Client: The target is a zinc-binding protein with this sequence: MKIRPKVGVVSCSGECCSLGTLSRVATRLILEGVRPETVTLCLPLFLAGDSGEREFAQRFPTIPVDGCHKQCAKKAIEKYSGPTAADVDVEALLEEWDEKAPEDRRVLGEADVELAERVAAEIAKRIDWVQGGQDA

The starting design is a 76-residue minibinder: GSHYHNPRNYARREGLFYQFEDRVRGMSLSEIYALYEEYAEALRELLIEAGVSPQEIEELMQEFRRRVEELIAELQ

Here is the predicted structure of the unmutated complex.
Amino acid sequence: MKIRPKVGVVSCSGECCSLGTLSRVATRLILEGVRPETVTLCLPLFLAGDSGEREFAQRFPTIPVDGCHKQCAKKAIEKYSGPTAADVDVEALLEEWDEKAPEDRRVLGEADVELAERVAAEIAKRIDWVQGGQDA
Amino acid sequence: GSHYHNPRNYARREGLFYQFEDRVRGMSLSEIYALYEEYAEALRELLIEAGVSPQEIEELMQEFRRRVEELIAELQ
Repeated sequence: MKIRPKVGVVSCSGECCSLGTLSRVATRLILEGVRPETVTLCLPLFLAGDSGEREFAQRFPTIPVDGCHKQCAKKAIEKYSGPTAADVDVEALLEEWDEKAPEDRRVLGEADVELAERVAAEIAKRIDWVQGGQDA
Repeated sequence: GSHYHNPRNYARREGLFYQFEDRVRGMSLSEIYALYEEYAEALRELLIEAGVSPQEIEELMQEFRRRVEELIAELQ
């Protein structure tokens, strides 16, 4: 395999809204199969001051996956580690696609799972761009 | 887009540098230079695949080399 930079992803980890659920589920899809070599970072541990999580994002390209416009994961990385390599804002993607957020906070219906898969494809594009994709 | 500080290209160079740094621990100097050639080639290929201008590629490669030289000096 060719030498490529490690890439990290950080979900906003939100539990209180369906957009947070989409971000967590899409990130899990990345880790479970779409790009299983991707490193996941833990946002709560990052915010608690863990040197390992903060140092990873300082040294390696890291992509925040935020459920909403508050961009908690992006802001955390920028505050403690440095510029993000790319980012995903689920709320912005849904707006661009003219799609509604899931109705249930935690339980995803069939259409919501398709949205999560679509979000995972967008995360995968950012991973690929970092590892050798064309700049837009 | 006329800025040379594309965050993605910065992240690519930095990521490869830190991976190189981790791998050279315990290596002989000749092994370190051989590994550097591999990583420099990988970074250049990555930037070419990404469509980065020749001028920006050269700037990124020069900084990568500078940091590697500093690391090697520290290891001696």

How does it sit on the target?

Consultant: It has no reliably predicted placement. All the structures and outcomes we discuss are computed, plausible but untested by experiment. Each mutant is built on the best design so far, the incumbent, and compared with it.

Client: Take L16A in the binder's first helix with A42I in its second. Neither original residue has a known contact. Would the pair be worth keeping?

Consultant: No, predicted binding declines. The mutant also lacks a dependable pose, so contacts cannot explain the decline or assign it to either replacement.

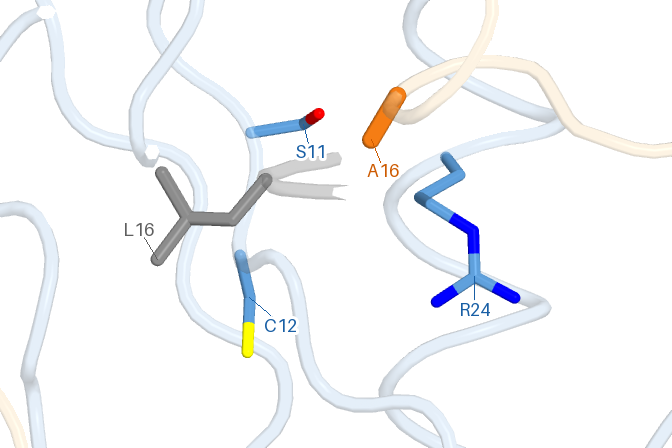
L16A near target S11, C12 and R24, with the old binder laid onto the new pose; close-ups show old side chains in gray, new ones in orange and target residues in blue. The close-ups each come from a single predicted structure, whose polar contacts are dashed; the text goes by what most predictions agree on, which may be fewer bonds.

Client: Does G15A, at another first-helix position with no known partner, improve recognition of the target?

Consultant: Yes, predicted recognition improves, and this becomes the incumbent. A pose emerges with A15 against target P5 and F60. Alanine probably steadies the helix better than glycine while offering those nonpolar rings a methyl group.

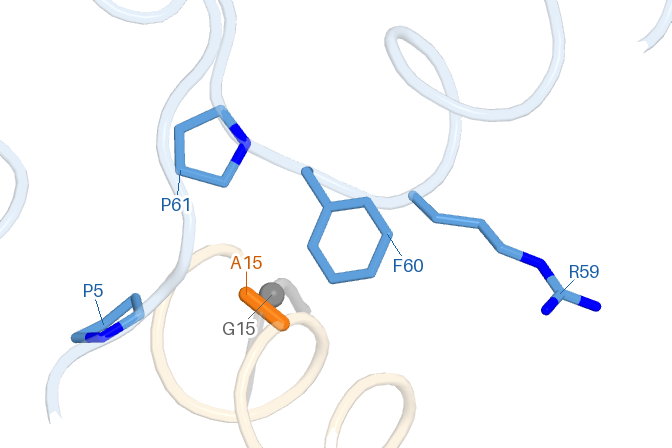
G15A with target P5, R59, F60 and P61.

Client: Binder E21, in the first helix, forms a salt bridge with target R59. Is E21R favourable or unfavourable?

Consultant: Neither; it looks neutral in the prediction, and the incumbent stays. The replacement puts a positive charge near R59, so the indifference suggests that the bridge contributes little.

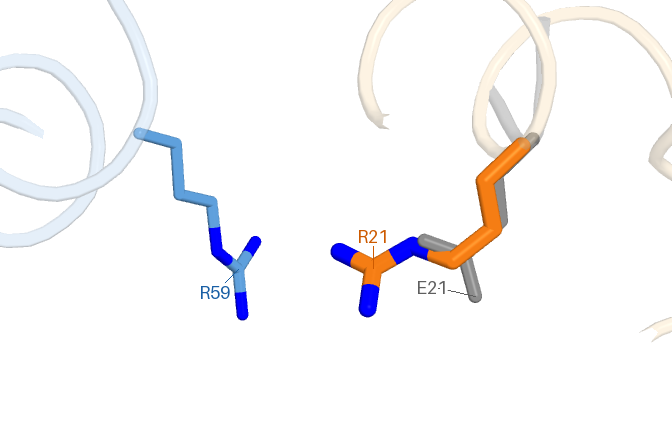
E21R with target R59.

Client: Binder Y18 rests against target R59 and F60. Would Y18F hurt the grip?

Consultant: No, binding is expected to hold steady, so we keep the tyrosine. Phenylalanine touches the same residues, suggesting that the ring does the work and the hydroxyl is dispensable.

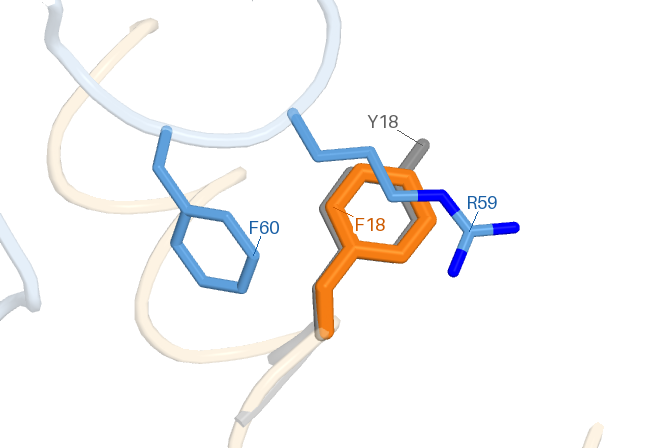
Y18F with target R59 and F60.

Client: Binder R12 touches target P5 and hydrogen-bonds to the backbone of G132, while binder A15 meets target P5 and F60. Would R12N with A15E be worth adopting?

Consultant: No, predicted binding falls sharply, and the pose becomes uncertain. Asparagine may be too short to reach that backbone, and glutamate brings charge to a nonpolar patch. Either could be responsible.

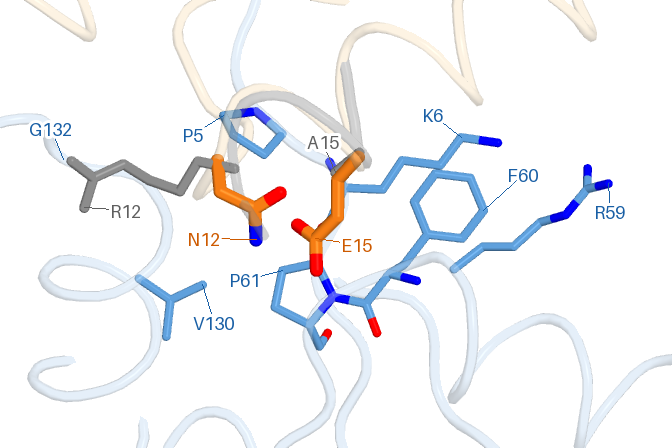
R12N and A15E laid onto the earlier design's pose, with target P5, K6, R59, F60, P61, V130 and G132.

Client: Binder F17 has no consistent target contact, and L46, in the second helix, leans on target P5. Does F17Y with L46R improve recognition?

Consultant: No, modelled recognition is much worse, with no trustworthy placement. A charged arginine may suit the proline contact poorly, though the tyrosine could also disturb the binder's own packing.

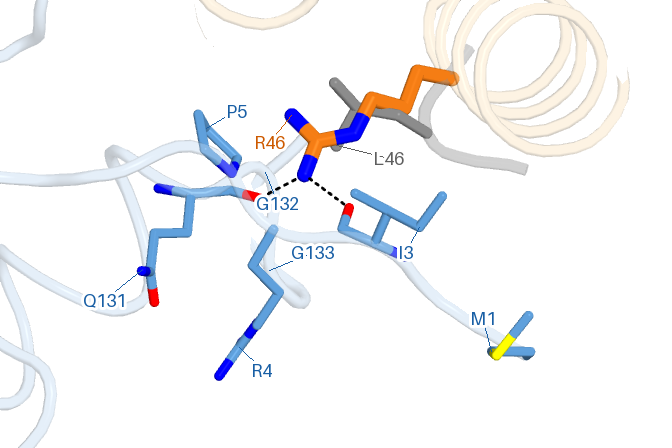
L46R with target M1, I3, R4, P5, Q131, G132 and G133.

Client: Binder P7, early in the first helix, makes no lasting contact with the target. How would you judge P7V?

Consultant: Strongly favourable in the prediction, making it the new incumbent. V7 settles against target P83 and A85. Binder R8 now reaches target V130, binder A11 meets target P61, and binder A15 makes a backbone hydrogen bond with target R59. The salt bridges from binder E21 and E49 to target R59 and R4 disappear. Valine probably supplies a good nonpolar fit, and removing proline may let this stretch seat better.

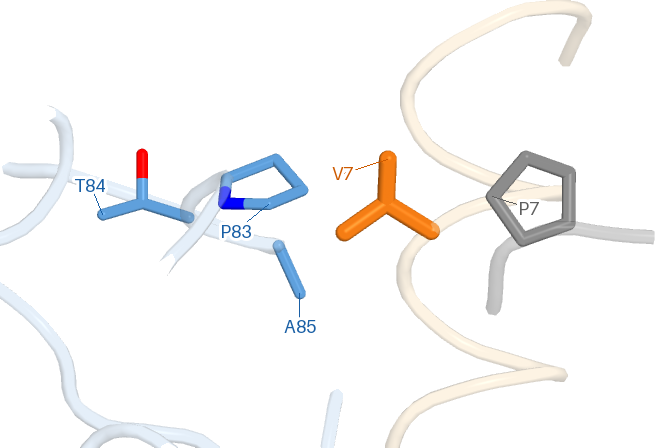
P7V with target P83, T84 and A85.

Client: Binder E14 only grazes target R59, while binder A15 has that backbone bond and its packing on target P5 and F60. Would E14D with A15E weaken the hold?

Consultant: Yes, severely, according to the prediction, and no clear pose survives. Both mutants containing A15E fare badly, which casts suspicion on a charge there, but neither isolates it.

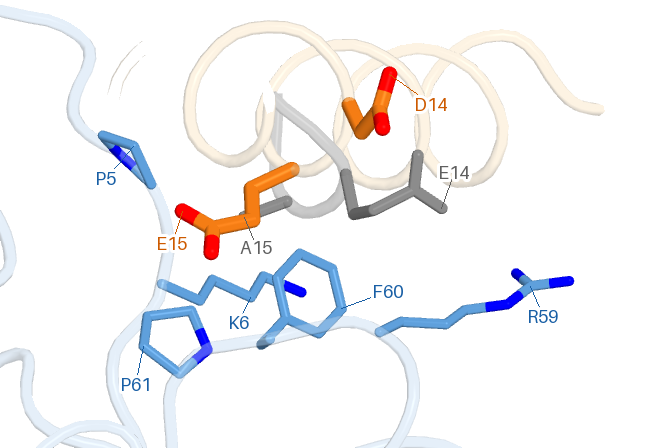
A15E and E14D with target P5, K6, R59, F60 and P61.

Client: Binder R12 now touches target P5 and hydrogen-bonds to the backbone of W129 and V130. Would R12M be worth keeping?

Consultant: No, computed binding declines. Methionine keeps the P5 contact but cannot donate those hydrogen bonds, which probably explains the loss. Binder L46 and E49 also let go of target G132 and G133, although E49 gains a salt bridge with target K2.

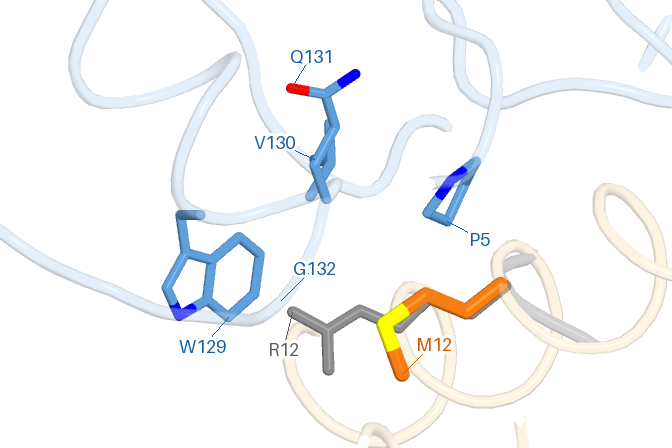
R12M with target P5, W129, V130, Q131 and G132.

Client: In the binder's first helix, Y4 lies against target A85, and A11 against target P61. Does Y4S with A11Q improve recognition?

Consultant: Yes, predicted recognition improves greatly, and both replacements enter the incumbent. Q11 keeps the P61 contact and adds a hydrogen bond to the backbone of target P83. S4 just brushes target A85 and W129, and binder E38 gains contact with target I3. Glutamine's reach is an appealing explanation, but shedding the bulky tyrosine may matter too.

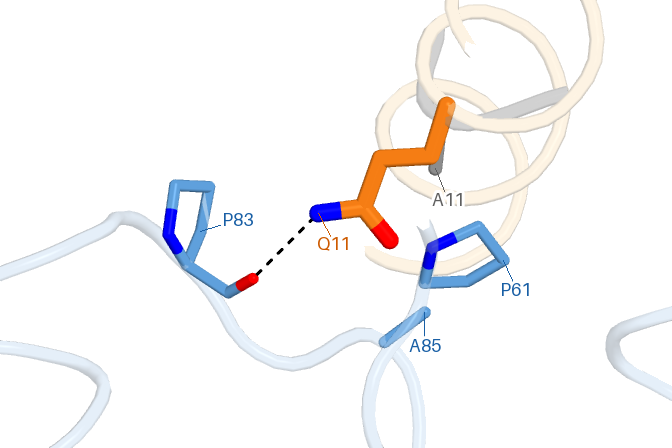
A11Q with target P61, P83 and A85.

Client: Consider R12A with Y18K. The arginine holds target P5 and the W129 and V130 backbone, and the tyrosine covers target R59 and F60. Favourable or unfavourable?

Consultant: Very unfavourable in the prediction, with no settled pose. Alanine cannot make arginine's side-chain hydrogen bonds, and lysine trades a ring for a positive charge near R59. Both could contribute.

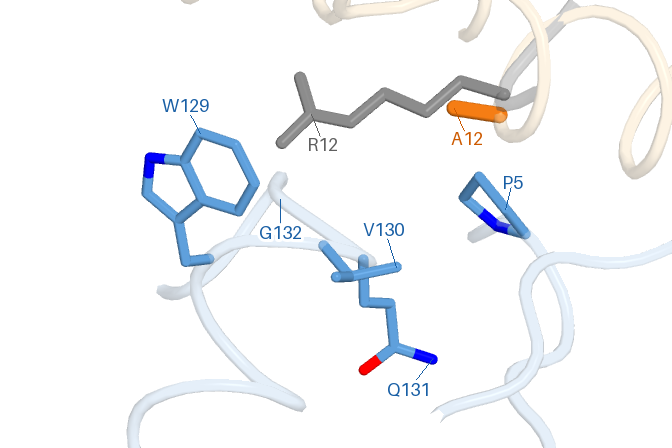
R12A laid onto the earlier design's pose, with target P5, W129, V130, Q131 and G132.

Client: Binder Q11 touches target P61 and bonds to the P83 backbone, beside R12 with its same contacts. Would Q11P with R12M hurt the grip?

Consultant: Yes, the modelled grip is far weaker. The pose shifts, P11 finds no stable partner, and M12 only packs against target P5 and V130. Binder V7 and A15 lose packing, while binder L46 and E49 engage target R4. Both positions give up their hydrogen bonds, and proline probably distorts the helix as well.

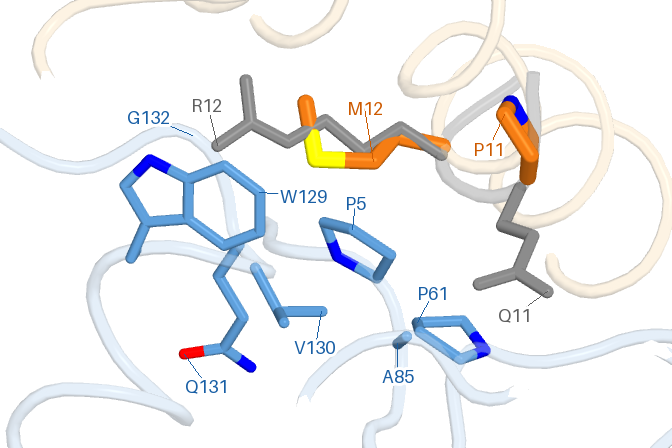
R12M and Q11P with target P5, P61, A85, W129, V130, Q131 and G132.

Client: Binder A15 still sits against target P5 and F60. Would A15W be worth adopting?

Consultant: No, predicted binding drops steeply. Tryptophan additionally reaches target P61 and V130, but the binder moves: its H5 leaves target W129, and its V7 leaves target P83 and A85. Returning salt bridges to target R59 and R4 do not compensate. The site seems to have room only for a small side chain.

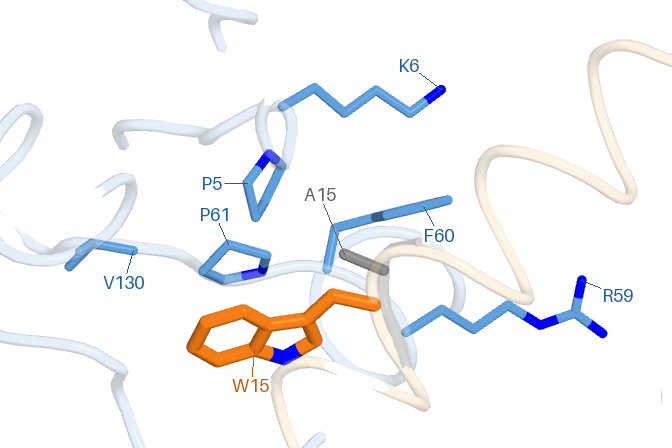
A15W with target P5, K6, R59, F60, P61 and V130.

Client: Binder R8 lies along target W129 and V130 and hydrogen-bonds to the W129 backbone. Does R8M improve recognition?

Consultant: No, computed recognition worsens greatly. Methionine packs against target A85, W129 and V130, but the hydrogen bond is gone. In the binder's second helix, E38 loses target I3, and E45 and L46 lose target M1, though E49 pairs with target R4. That bond may help orient the whole binder.

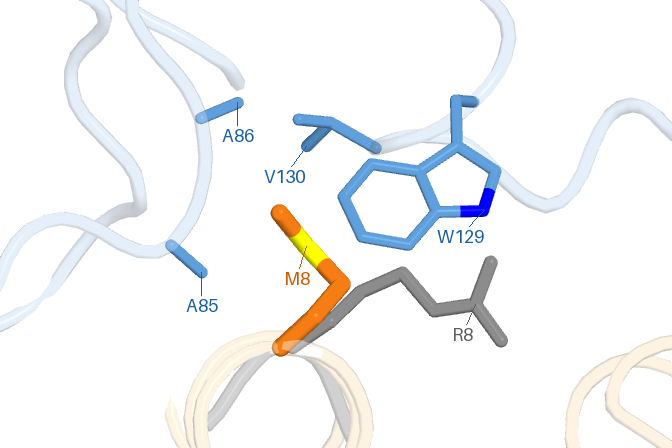
R8M with target A85, A86, W129 and V130.

Client: And R8V, replacing the same arginine on target W129 and V130: favourable or unfavourable?

Consultant: Unfavourable in the prediction, though less so than methionine. Valine touches the same residues as methionine and loses the same hydrogen bond and second-helix contacts. New contacts may soften the loss: binder H3 meets target W129, and binder S4 forms a backbone hydrogen bond with target A85. Packing alone apparently cannot replace arginine here.

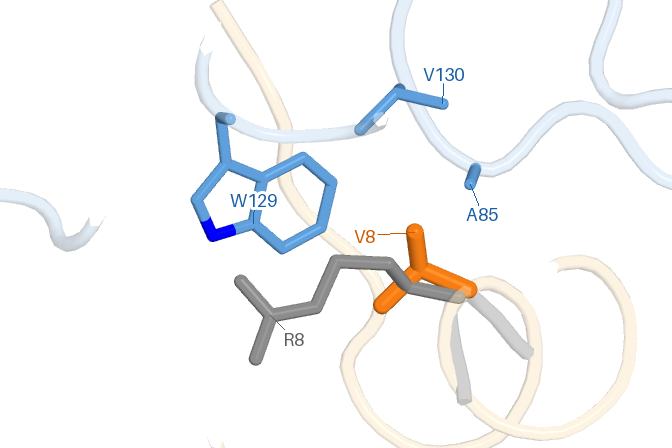
R8V with target A85, W129 and V130.

Client: Binder V7 rests on target P83 and A85, and binder R12 holds target P5 and the W129 and V130 backbone. Would V7I with R12Y weaken the hold?

Consultant: Yes, it is expected to be much weaker. I7 has no persistent contact, Y12 keeps only P5, and the second helix loses its packing on target M1 and I3. The missing arginine bonds are a likely contributor, so isoleucine cannot be judged separately.

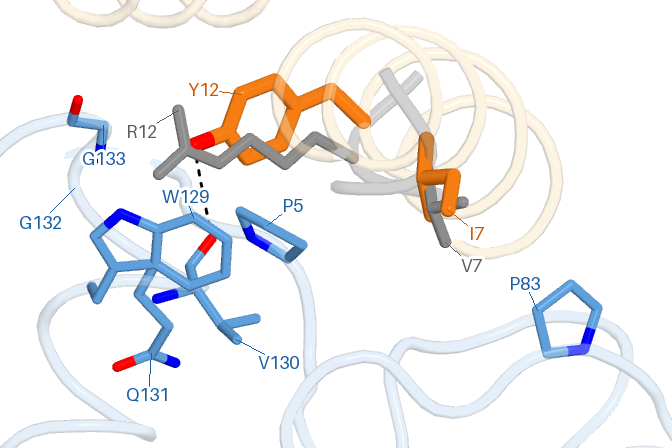
R12Y and V7I with target P5, P83, W129, V130, Q131, G132 and G133.

Client: Binder L16 touches target P5. Would L16F be worth keeping?

Consultant: No, modelled binding declines heavily. Phenylalanine spreads over target I3, R4 and P5, and binder E49 pairs with target R4, but the pose shifts. Binder R8, Q11 and R12 lose their packing on target V130, P61 and P5, respectively. The larger ring probably levers the helix out of place.

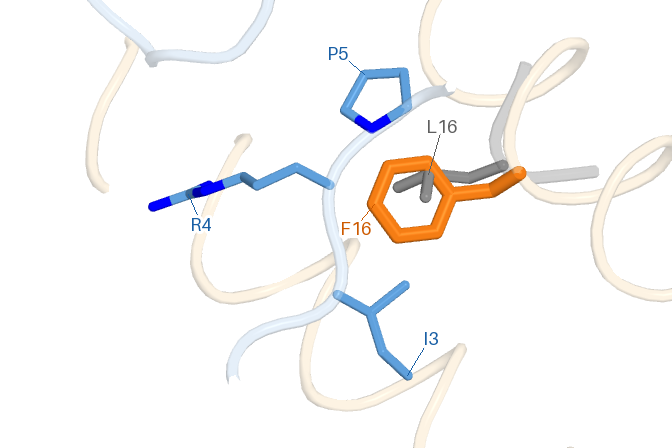
L16F with target I3, R4 and P5.

Client: Binder E49, in the second helix, hydrogen-bonds to the backbone of target G133, and R12 has its usual hold on target P5, W129 and V130. Does R12K with E49D improve recognition?

Consultant: No, predicted recognition is far poorer. Lysine keeps those partners and even adds a bond to the target G132 backbone. D49 merely touches G133, as binder A50 now does, while binder H5 and V7 lose their target contacts. Shorter side chains may pull the binder out of register, but the contacts do not reveal which replacement is responsible.

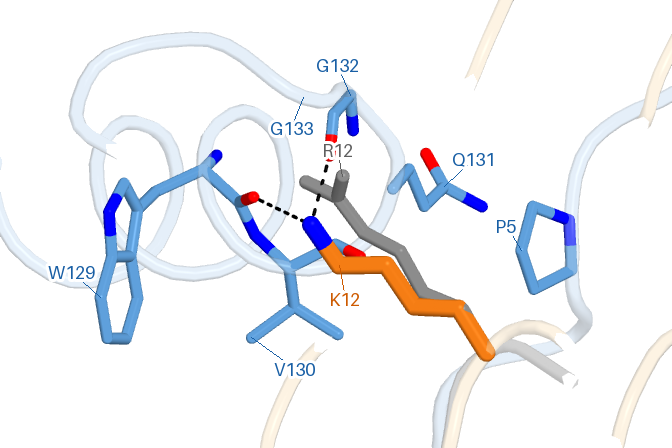
R12K with target P5, W129, V130, Q131, G132 and G133.

Client: Binder E45, also in the second helix, packs against target M1. Is E45M favourable or unfavourable?

Consultant: Neither; predicted binding barely changes, and the incumbent stays. Methionine keeps the M1 contact, suggesting that the glutamate's charge matters little there.

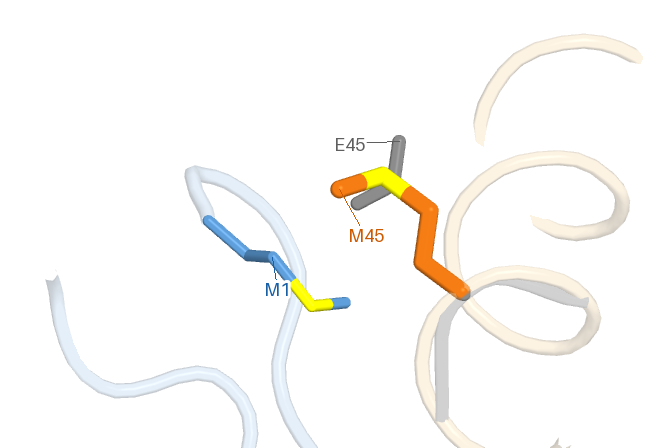
E45M with target M1.

Client: Which design comes out best overall?

Consultant: The one carrying Y4S, P7V, A11Q and G15A. It has a confidently modelled interface and is predicted to bind far better than the start: GSHSHNVRNYQRREALFYQFEDRVRGMSLSEIYALYEEYAEALRELLIEAGVSPQEIEELMQEFRRRVEELIAELQ

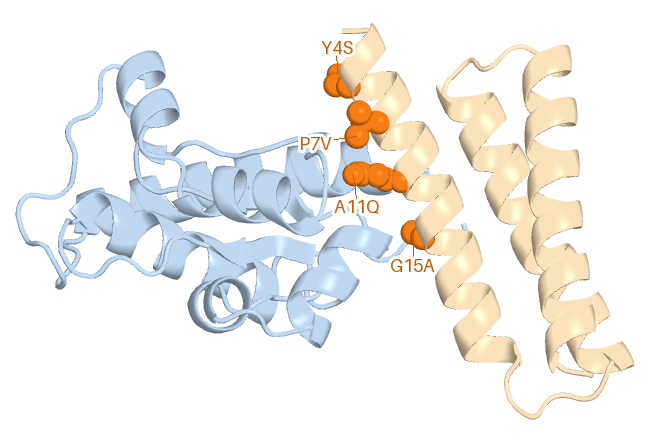
The whole final complex, with the target pale blue, the binder pale orange and side chains that differ from the start as orange spheres.

Client: So what does this target want from a binder?

Consultant: The predictions favour a first helix that combines snug nonpolar packing with hydrogen bonds to the target's backbone. For packing, they favour valine at binder position 7 against target P83 and A85, alanine at 15 against P5 and F60, and leucine at 16 against P5. An aromatic ring at 18, tyrosine or phenylalanine, covers target R59 and F60.

For hydrogen bonds, they favour arginines at binder positions 8 and 12, reaching the backbone around target W129 and V130. Glutamine at 11, which arrives together with serine at 4, reaches target P83. Binder Q19 bonds to the backbone of target R4 and K6, and binder H5 rests on target W129, though neither is varied.

The binder's second helix covers the target's N-terminus: E38 pairs with K2, Y39 and A42 meet I3, and L46 touches M1 and P5. Binder E49 bonds to target G133. Positions 21 and 45 tolerate the replacements tried.

The predictions argue against bulky rings at 15 or 16 and against nonpolar substitutes for either arginine. Less certainly, since these come only in pairs, they discourage charge at 15 or 46 and proline at 11. Extra contacts at one position do not appear to pay when they unseat the rest of the helix.